A surface that mixes aliphatic side chains with acidic and basic ones poses a double problem: a partner must cover the hydrocarbon without stripping the charges of water and leaving them unpaired. The largely helical site on this Rha family transcriptional regulator from Lactobacillales presented that problem to a 65-residue minibinder.

Target sequence: MRFQIAKPTKGSKGGRPKKIYQLNEEQATLLITYLDNTPQVRAFKKELVRQFYAMKTKLLQRQLVRTSGKAGRREMTNAIKESPVLSDKWYVYSNFTKLLYKTALGYDVSKLREARSVDKKATPLDFLNKNELDALNKRQNQITTLIDLGMDYQAIKDVLSNQGVIYQTTLKIPEKARN

Starting binder: MPTIEQLEQVVDITRGRYATHKARFKARLKNGEKVTPEALDLLIGAGVRYLGSVDVLEAERERQQ

Folding the sequences together gives this model.
């Protein structure tokens, strides 16, 4: 069975060479289940994930994490653009990116890149492990919701800083972040 | 910070949007229709918006305990 997911990418918007993905009903169910975050879905995901990993490659898992993360980044960017409270200044995006990493992982993204010997062109998959990516994605989705609620940068920073770090990482290279 | 009730209303809205895209997507798959990039983006985008709203609500409920 050949796994296919179609993803829209173009130009300088972080685009990638297209690979046409065709999903069957079982694969679509796995994607939807991954997106659903309820206790019942978590129990189902545990059983399905065990069988799935025994029969499928890590490629599917990485594709789901990558696709969800890219979509979350796009939704946050769109929320900033549509916000009547946030100014449309260039460093608003940079400020939220810094907030995202600090409140998700405990470090500024620049410090993580420097410590892990990657440059600004590196994608999160290049230097973060799965636990770090999950934390980053969760915080990114929360920021998007808080922006949609009409909150300004400082209010969002205060809320997320008070919640504490989701996954306090270390500066050293993450396990299994690369081959 | 919005109230718990306001956060619940946001979850209801995002859940409804996600449910609509999810149902449309599943129907297309049952009919043998191809998955387009646009359809997948709409589904996943609605999904991550729903997940974010749930996480914000749950965090605020925990804070107020």
């Amino acid at each position: 069975m050949r796994f296919q997911i179609a993803k829209p990418t173009k130009g300088s918007k972080g685009g990638r060479p297209k690979k046409i993905y065709q999903l069957n009903e079982e694969q679509a169910t796995l994607l939807i289940t991954y997106l659903d975050n309820t206790p019942q879905v978590r129990a189902f995901k545990k059983e399905l994930v065990r069988q799935f990993y025994a029969m499928k490659t890590k490629l599917l898992q990485r594709q789901l994490v990558r696709t969800s993360g890219k979509a979350g980044r796009r939704e946050m960017t769109n929320a900033i653009k549509e916000s009547p409270v946030l100014s449309d200044k260039w460093y608003v995006y940079s400020n939220f990116t810094k907030l995202l990493y600090k409140t998700a992982l405990g470090y500024d993204v620049s410090k993580l890149r420097e410590a892990r010997s990657v440059d600004k062109k590196a994608t999160p998959l290049d230097f973060l492990n799965k636990n770090e990516l999950d934390a980053l994605n969760k915080r990114q989705n929360q920021i998007t919701t808080l922006i949609d609620l009409g909150m300004d940068y400082q209010a969002i920073k205060d809320v997320l800083s008070n919640q504490g770090v989701i996954y306090q990482t270390t500066l050293k290279i993450p396990e299994k972040a690369r081959n | 910070m919005p109230t718990i009730e306001q956060l619940e209303q946001v979850v209801d809205i995002t859940r409804g949007r996600y449910a609509t895209h999810k149902a449309r997507f599943k129907a297309r798959l049952k009919n043998g229709e191809k998955v387009t990039p646009e359809a997948l983006d709409l589904l996943i985008g609605a999904g991550v918006r729903y997940l974010g709203s749930v996480d914000v609500l749950e965090a605020e409920r925990e804070r107020q305990q």

All structures were computed, and every statement about binding is a prediction drawn from a modelled interface, not a measurement. Each step introduced mutations into the template, meaning the best binder up to that point.

The binder bearing p.Met1Tyr was predicted to hold the target far less well than the starting template. The terminal methionine had rested against target Val159, whereas the variant could not be placed reliably. A rigid aromatic ring may have fitted poorly where a flexible chain had lain.

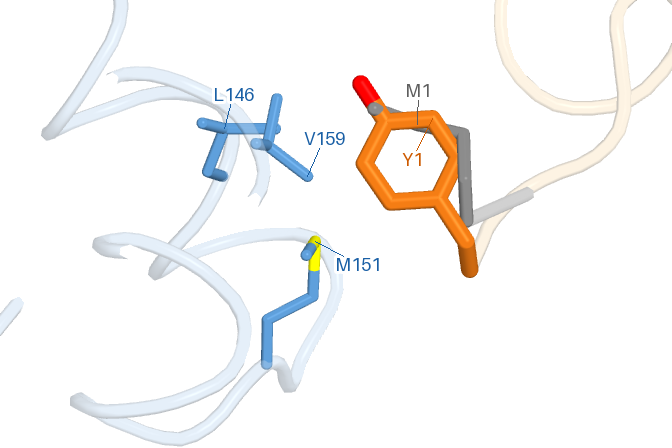
The p.Met1Tyr site, overlaid on the template's pose, with the old side chain gray, the new one orange, and target Leu146, Met151 and Val159 blue. The close-ups each come from a single predicted structure, whose polar contacts are dashed; the text follows the consensus of the predictions, so the two can differ.

The computed consequence of p.Ser53Leu was greatly weakened binding. Ser53, in the binder's second helix, had hydrogen-bonded through its backbone to target Thr145, and the variant adopted no dependable orientation. So close a main-chain approach probably left little room for leucine.

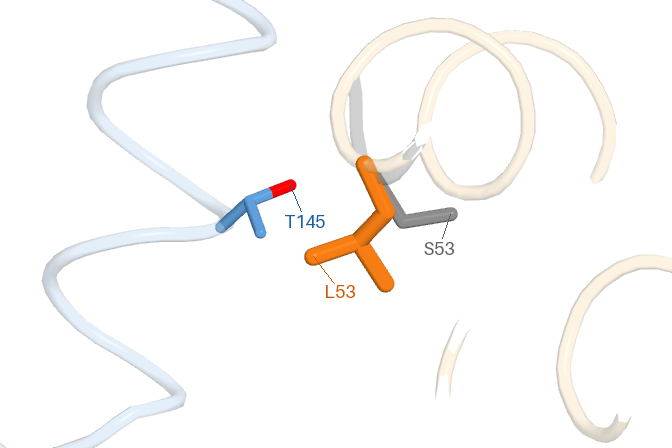
Overlay of p.Ser53Leu beside target Thr145.

The mutation p.Val10Glu gave a far worse predicted binder. The first-helix valine had only grazed target Thr145 and Leu149, yet no convincing complex formed with glutamate. Such light contacts hardly explained the loss, though placing a carboxylate beside a nonpolar patch may have been costly.

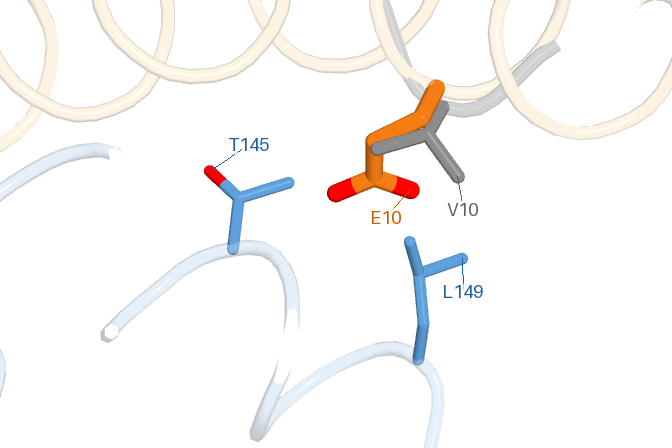
Overlay of p.Val10Glu near target Thr145 and Leu149.

When p.Val56Ala was made, modelled recognition deteriorated sharply. The second-helix valine had nestled against target Gln142, Thr145 and Leu146. Alanine's lone methyl group presumably could not fill that space, and the binder's position became uncertain.

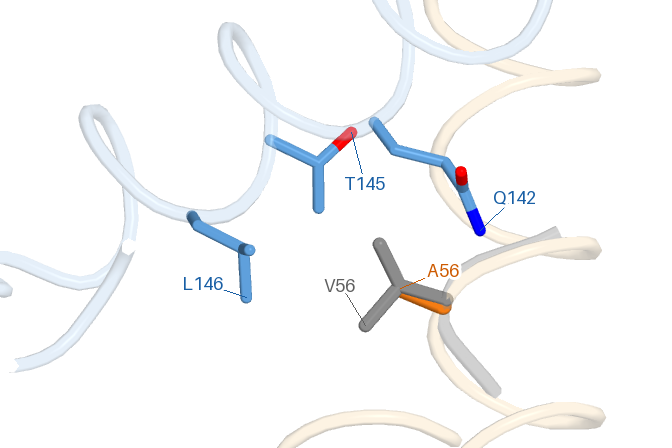
Overlay of p.Val56Ala against target Gln142, Thr145 and Leu146.

With p.Val56Asn in place, predicted binding was also far weaker than for the template, again without a trustworthy geometry. Asparagine is nearer to valine in size, which suggested that this position needed nonpolar surface or a branched shape as well as volume.

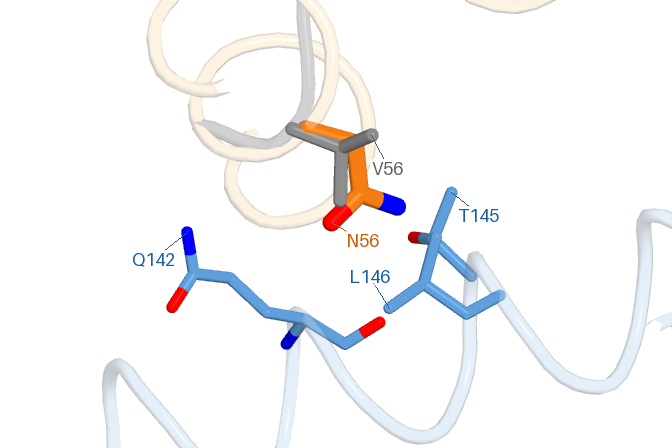
Overlay of p.Val56Asn against target Gln142, Thr145 and Leu146.

The binder bearing p.Lys30Gly was expected to hold the target about as well as the template. Neither residue at this first-helix position made a lasting contact with the target, which probably explained the tolerance. The mutation was not retained.

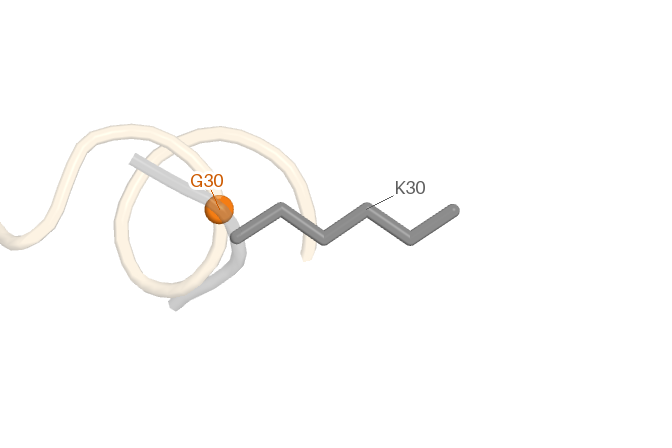
Overlay of p.Lys30Gly, with no target residue near enough to draw.

The consequence of p.Gly45Lys was a severe weakening of computed binding. The second-helix glycine had just brushed target Glu75. Although lysine could in principle pair with that acid, no credible complex emerged, perhaps because a long side chain did not fit between the helices.

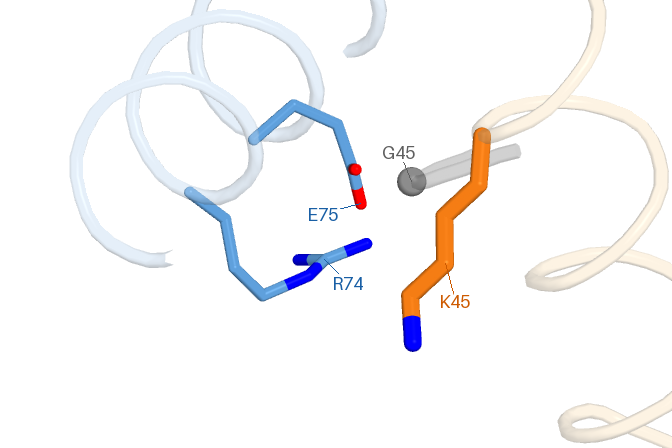
The p.Gly45Lys site facing target Arg74 and Glu75.

The mutation p.Val56Thr brought essentially no change in predicted binding. Threonine kept the packing against target Gln142 and Thr145 but not Leu146, and the binder shifted. Its Pro2, Gln6 and Val10 settled on target Leu146, Leu149 and Thr145, respectively, while its Ile44 left target Thr67 and Ala71 and its Ser53 lost the hydrogen bond. Unlike alanine and asparagine, threonine shares valine's beta-branching, so shape appeared to matter more than strict hydrophobicity. The template kept valine.

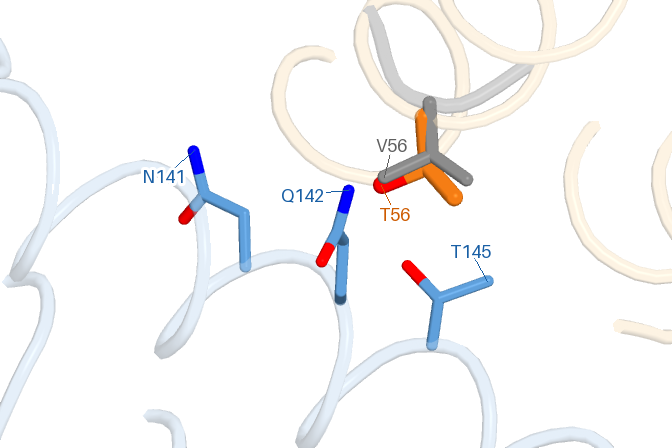
Overlay of p.Val56Thr near target Asn141, Gln142 and Thr145.

When p.Asp41Leu was made, modelled recognition improved, and the variant became the template. The second-helix aspartate had formed a salt bridge with target Arg74; leucine instead lay against target Lys70 and Ala71. Binder Leu40 also gained packing on target Thr67, while binder Tyr18 and Leu51 lost theirs on target Asp36 and Leu35, respectively. Burying hydrocarbon, which a lysine stem can supply, plausibly repaid more than an ion pair competing with water.

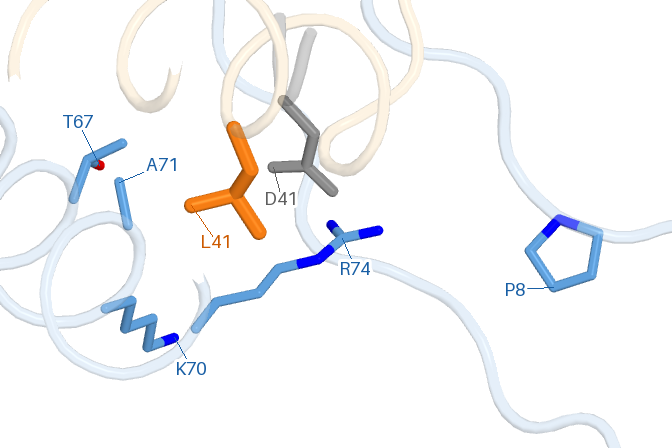
The p.Asp41Leu site among target Thr67, Lys70, Ala71 and Arg74.

With p.Gly47His in place, predicted binding was stronger than for the new template. Glycine had made no persistent contact from this second-helix position, whereas histidine leaned on target Leu35 and hydrogen-bonded to its backbone. A backbone hydrogen bond from binder Gly52 to target Thr145 also reappeared. The imidazole seemed to suit a spot that offered both a nonpolar side chain and a polar main-chain partner, and it was carried forward.

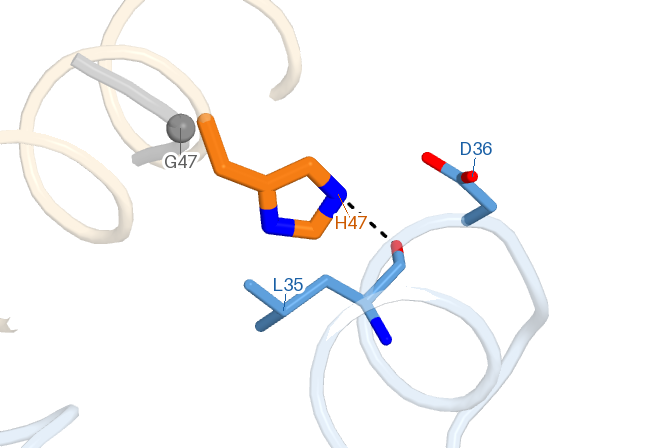
The p.Gly47His site beside target Leu35 and Asp36.

The binder bearing both p.Val35Ile and p.Val56Ala was predicted to hold the target far less well than the template, and had no well-defined placement. Binder Val35, in the connecting loop, had only skimmed target Tyr21 and Leu23. Loss of the Val56 packing was the likelier cause, since alanine there had been damaging alone, but the isoleucine was not examined separately.

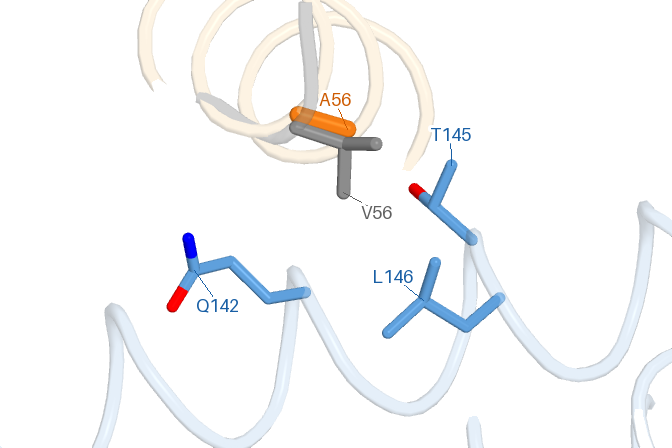
Overlay of p.Val56Ala, one of the paired mutations, against target Gln142, Thr145 and Leu146.

The computed consequence of repeating p.Ser53Leu on the current template was again greatly weakened binding. Serine's backbone had still been bonded to target Thr145, and leucine left the complex unresolved. Gains elsewhere apparently could not offset the presumed crowding.

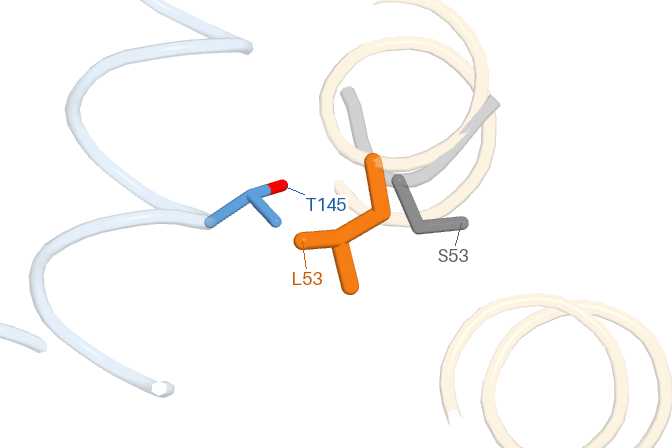
Overlay of the repeated p.Ser53Leu beside target Thr145.

Together, p.Val10Trp and p.Lys34Pro gave a better predicted binder, and both entered the template. Where valine had scarcely reached target Leu149, tryptophan spread over Asp148 and Leu149. In the loop, proline lightly met target Gln22, where lysine had made no stable contact. Meanwhile binder Phe25 lost its packing on target Ala28 and Ile32, as did binder Leu40 on target Leu23. The broad indole might have covered the patch better, and proline might have stiffened the loop, but this step could not apportion the credit.

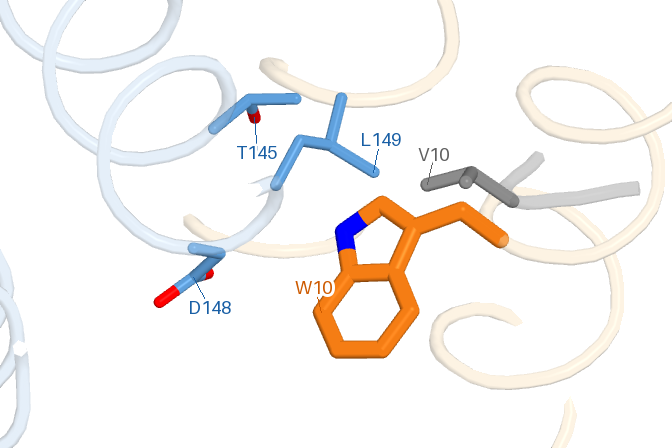
The p.Val10Trp site over target Thr145, Asp148 and Leu149.

When p.Ser53Gln was made, modelled recognition deteriorated steeply, and no reliable arrangement replaced serine's close approach to target Thr145. A polar side chain had now fared as poorly as a nonpolar one, pointing to size as the likely constraint.

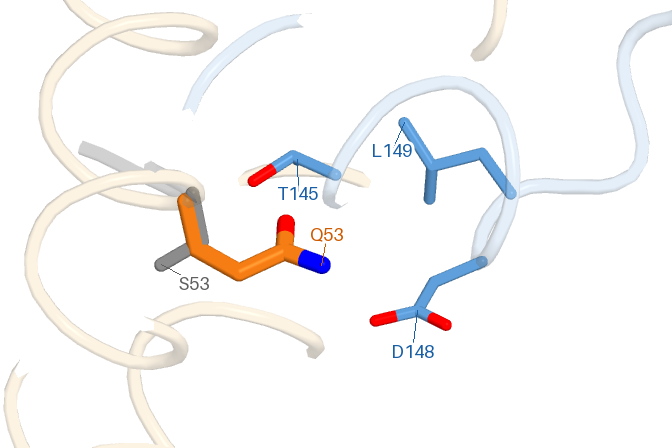
The p.Ser53Gln site near target Thr145, Asp148 and Leu149.

With p.Tyr18Val in place, predicted binding was about the same as for the template, which stayed unchanged. The first-helix tyrosine had touched and hydrogen-bonded to target Asp36, while valine made no sustained contact. Binder Arg49 gained packing on target Asp148, and binder Val48 lost it on target Asn141. The hydrogen bond was perhaps worth little, or its loss was compensated.

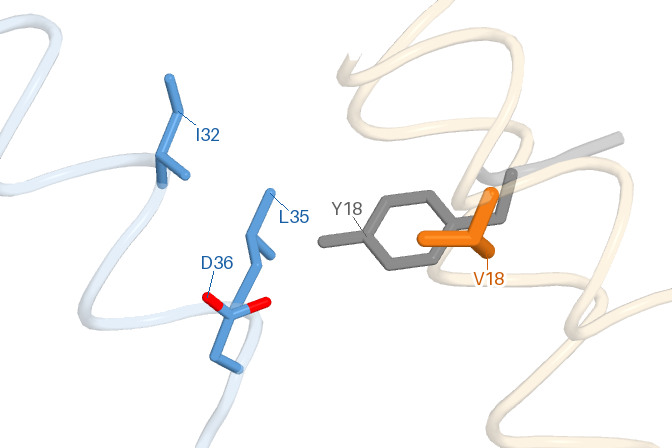
The p.Tyr18Val site opposite target Ile32, Leu35 and Asp36.

The binder bearing p.Leu40Phe and p.His47Asn was expected to hold the target about as well as the template, and neither mutation was kept. Phenylalanine extended leucine's contact with target Tyr21 to Leu23, Leu31 and Leu60, and asparagine reproduced both of histidine's interactions with target Leu35. Binder Phe25 and Leu29 reached target Leu23 and binder Pro34 reached target Ile20, while binder Val48 left target Asn141. The contacts did not explain why the wider footprint brought no gain; opposing effects may have cancelled.

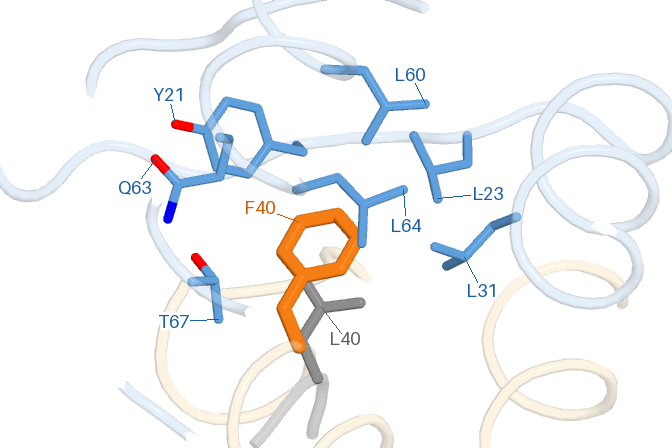
The p.Leu40Phe site among target Tyr21, Leu23, Leu31 and Leu60.

The best design overall carried p.Val10Trp, p.Lys34Pro, p.Asp41Leu and p.Gly47His. It was predicted to bind far better than the starting binder, through a confidently modelled interface.

Its sequence was: MPTIEQLEQWVDITRGRYATHKARFKARLKNGEPVTPEALLLLIGAHVRYLGSVDVLEAERERQQ

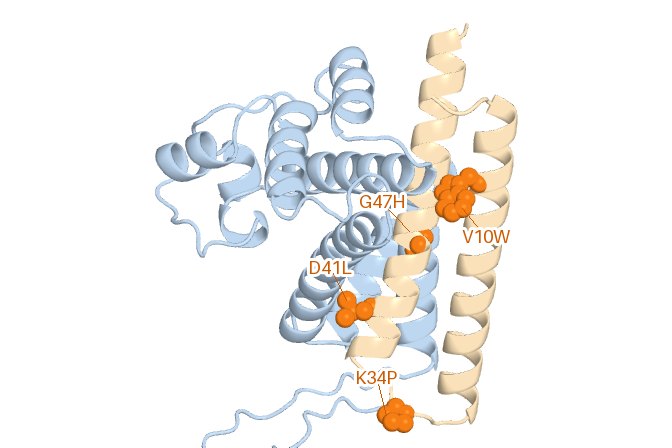
The whole final complex, with the target pale blue, the binder pale orange, and side chains that differ from the start as orange spheres.

The predictions favored a binder whose second helix carried most of the interface. Aliphatic residues at binder positions 41, 44 and 48 lay along the target helix from Thr67 to Glu75, a hydrogen-bonding side chain at 47 met target Leu35, and a beta-branched one at 56 fitted against target Gln142 and Thr145. The target's Leu146, Leu149 and Val159 patch was best covered by binder Met1, Pro2 and Trp10, the last examined only alongside Pro34. Binder Arg49 paired with target Glu75 and Asp148, and binder Lys22 with target Asp36, though neither was varied. Binder positions 18 and 30 tolerated the changes tried. The models disfavored tyrosine at 1, glutamate at 10, alanine or asparagine at 56, and larger side chains at 45 and 53, where the binder appeared to approach the target too closely to admit them.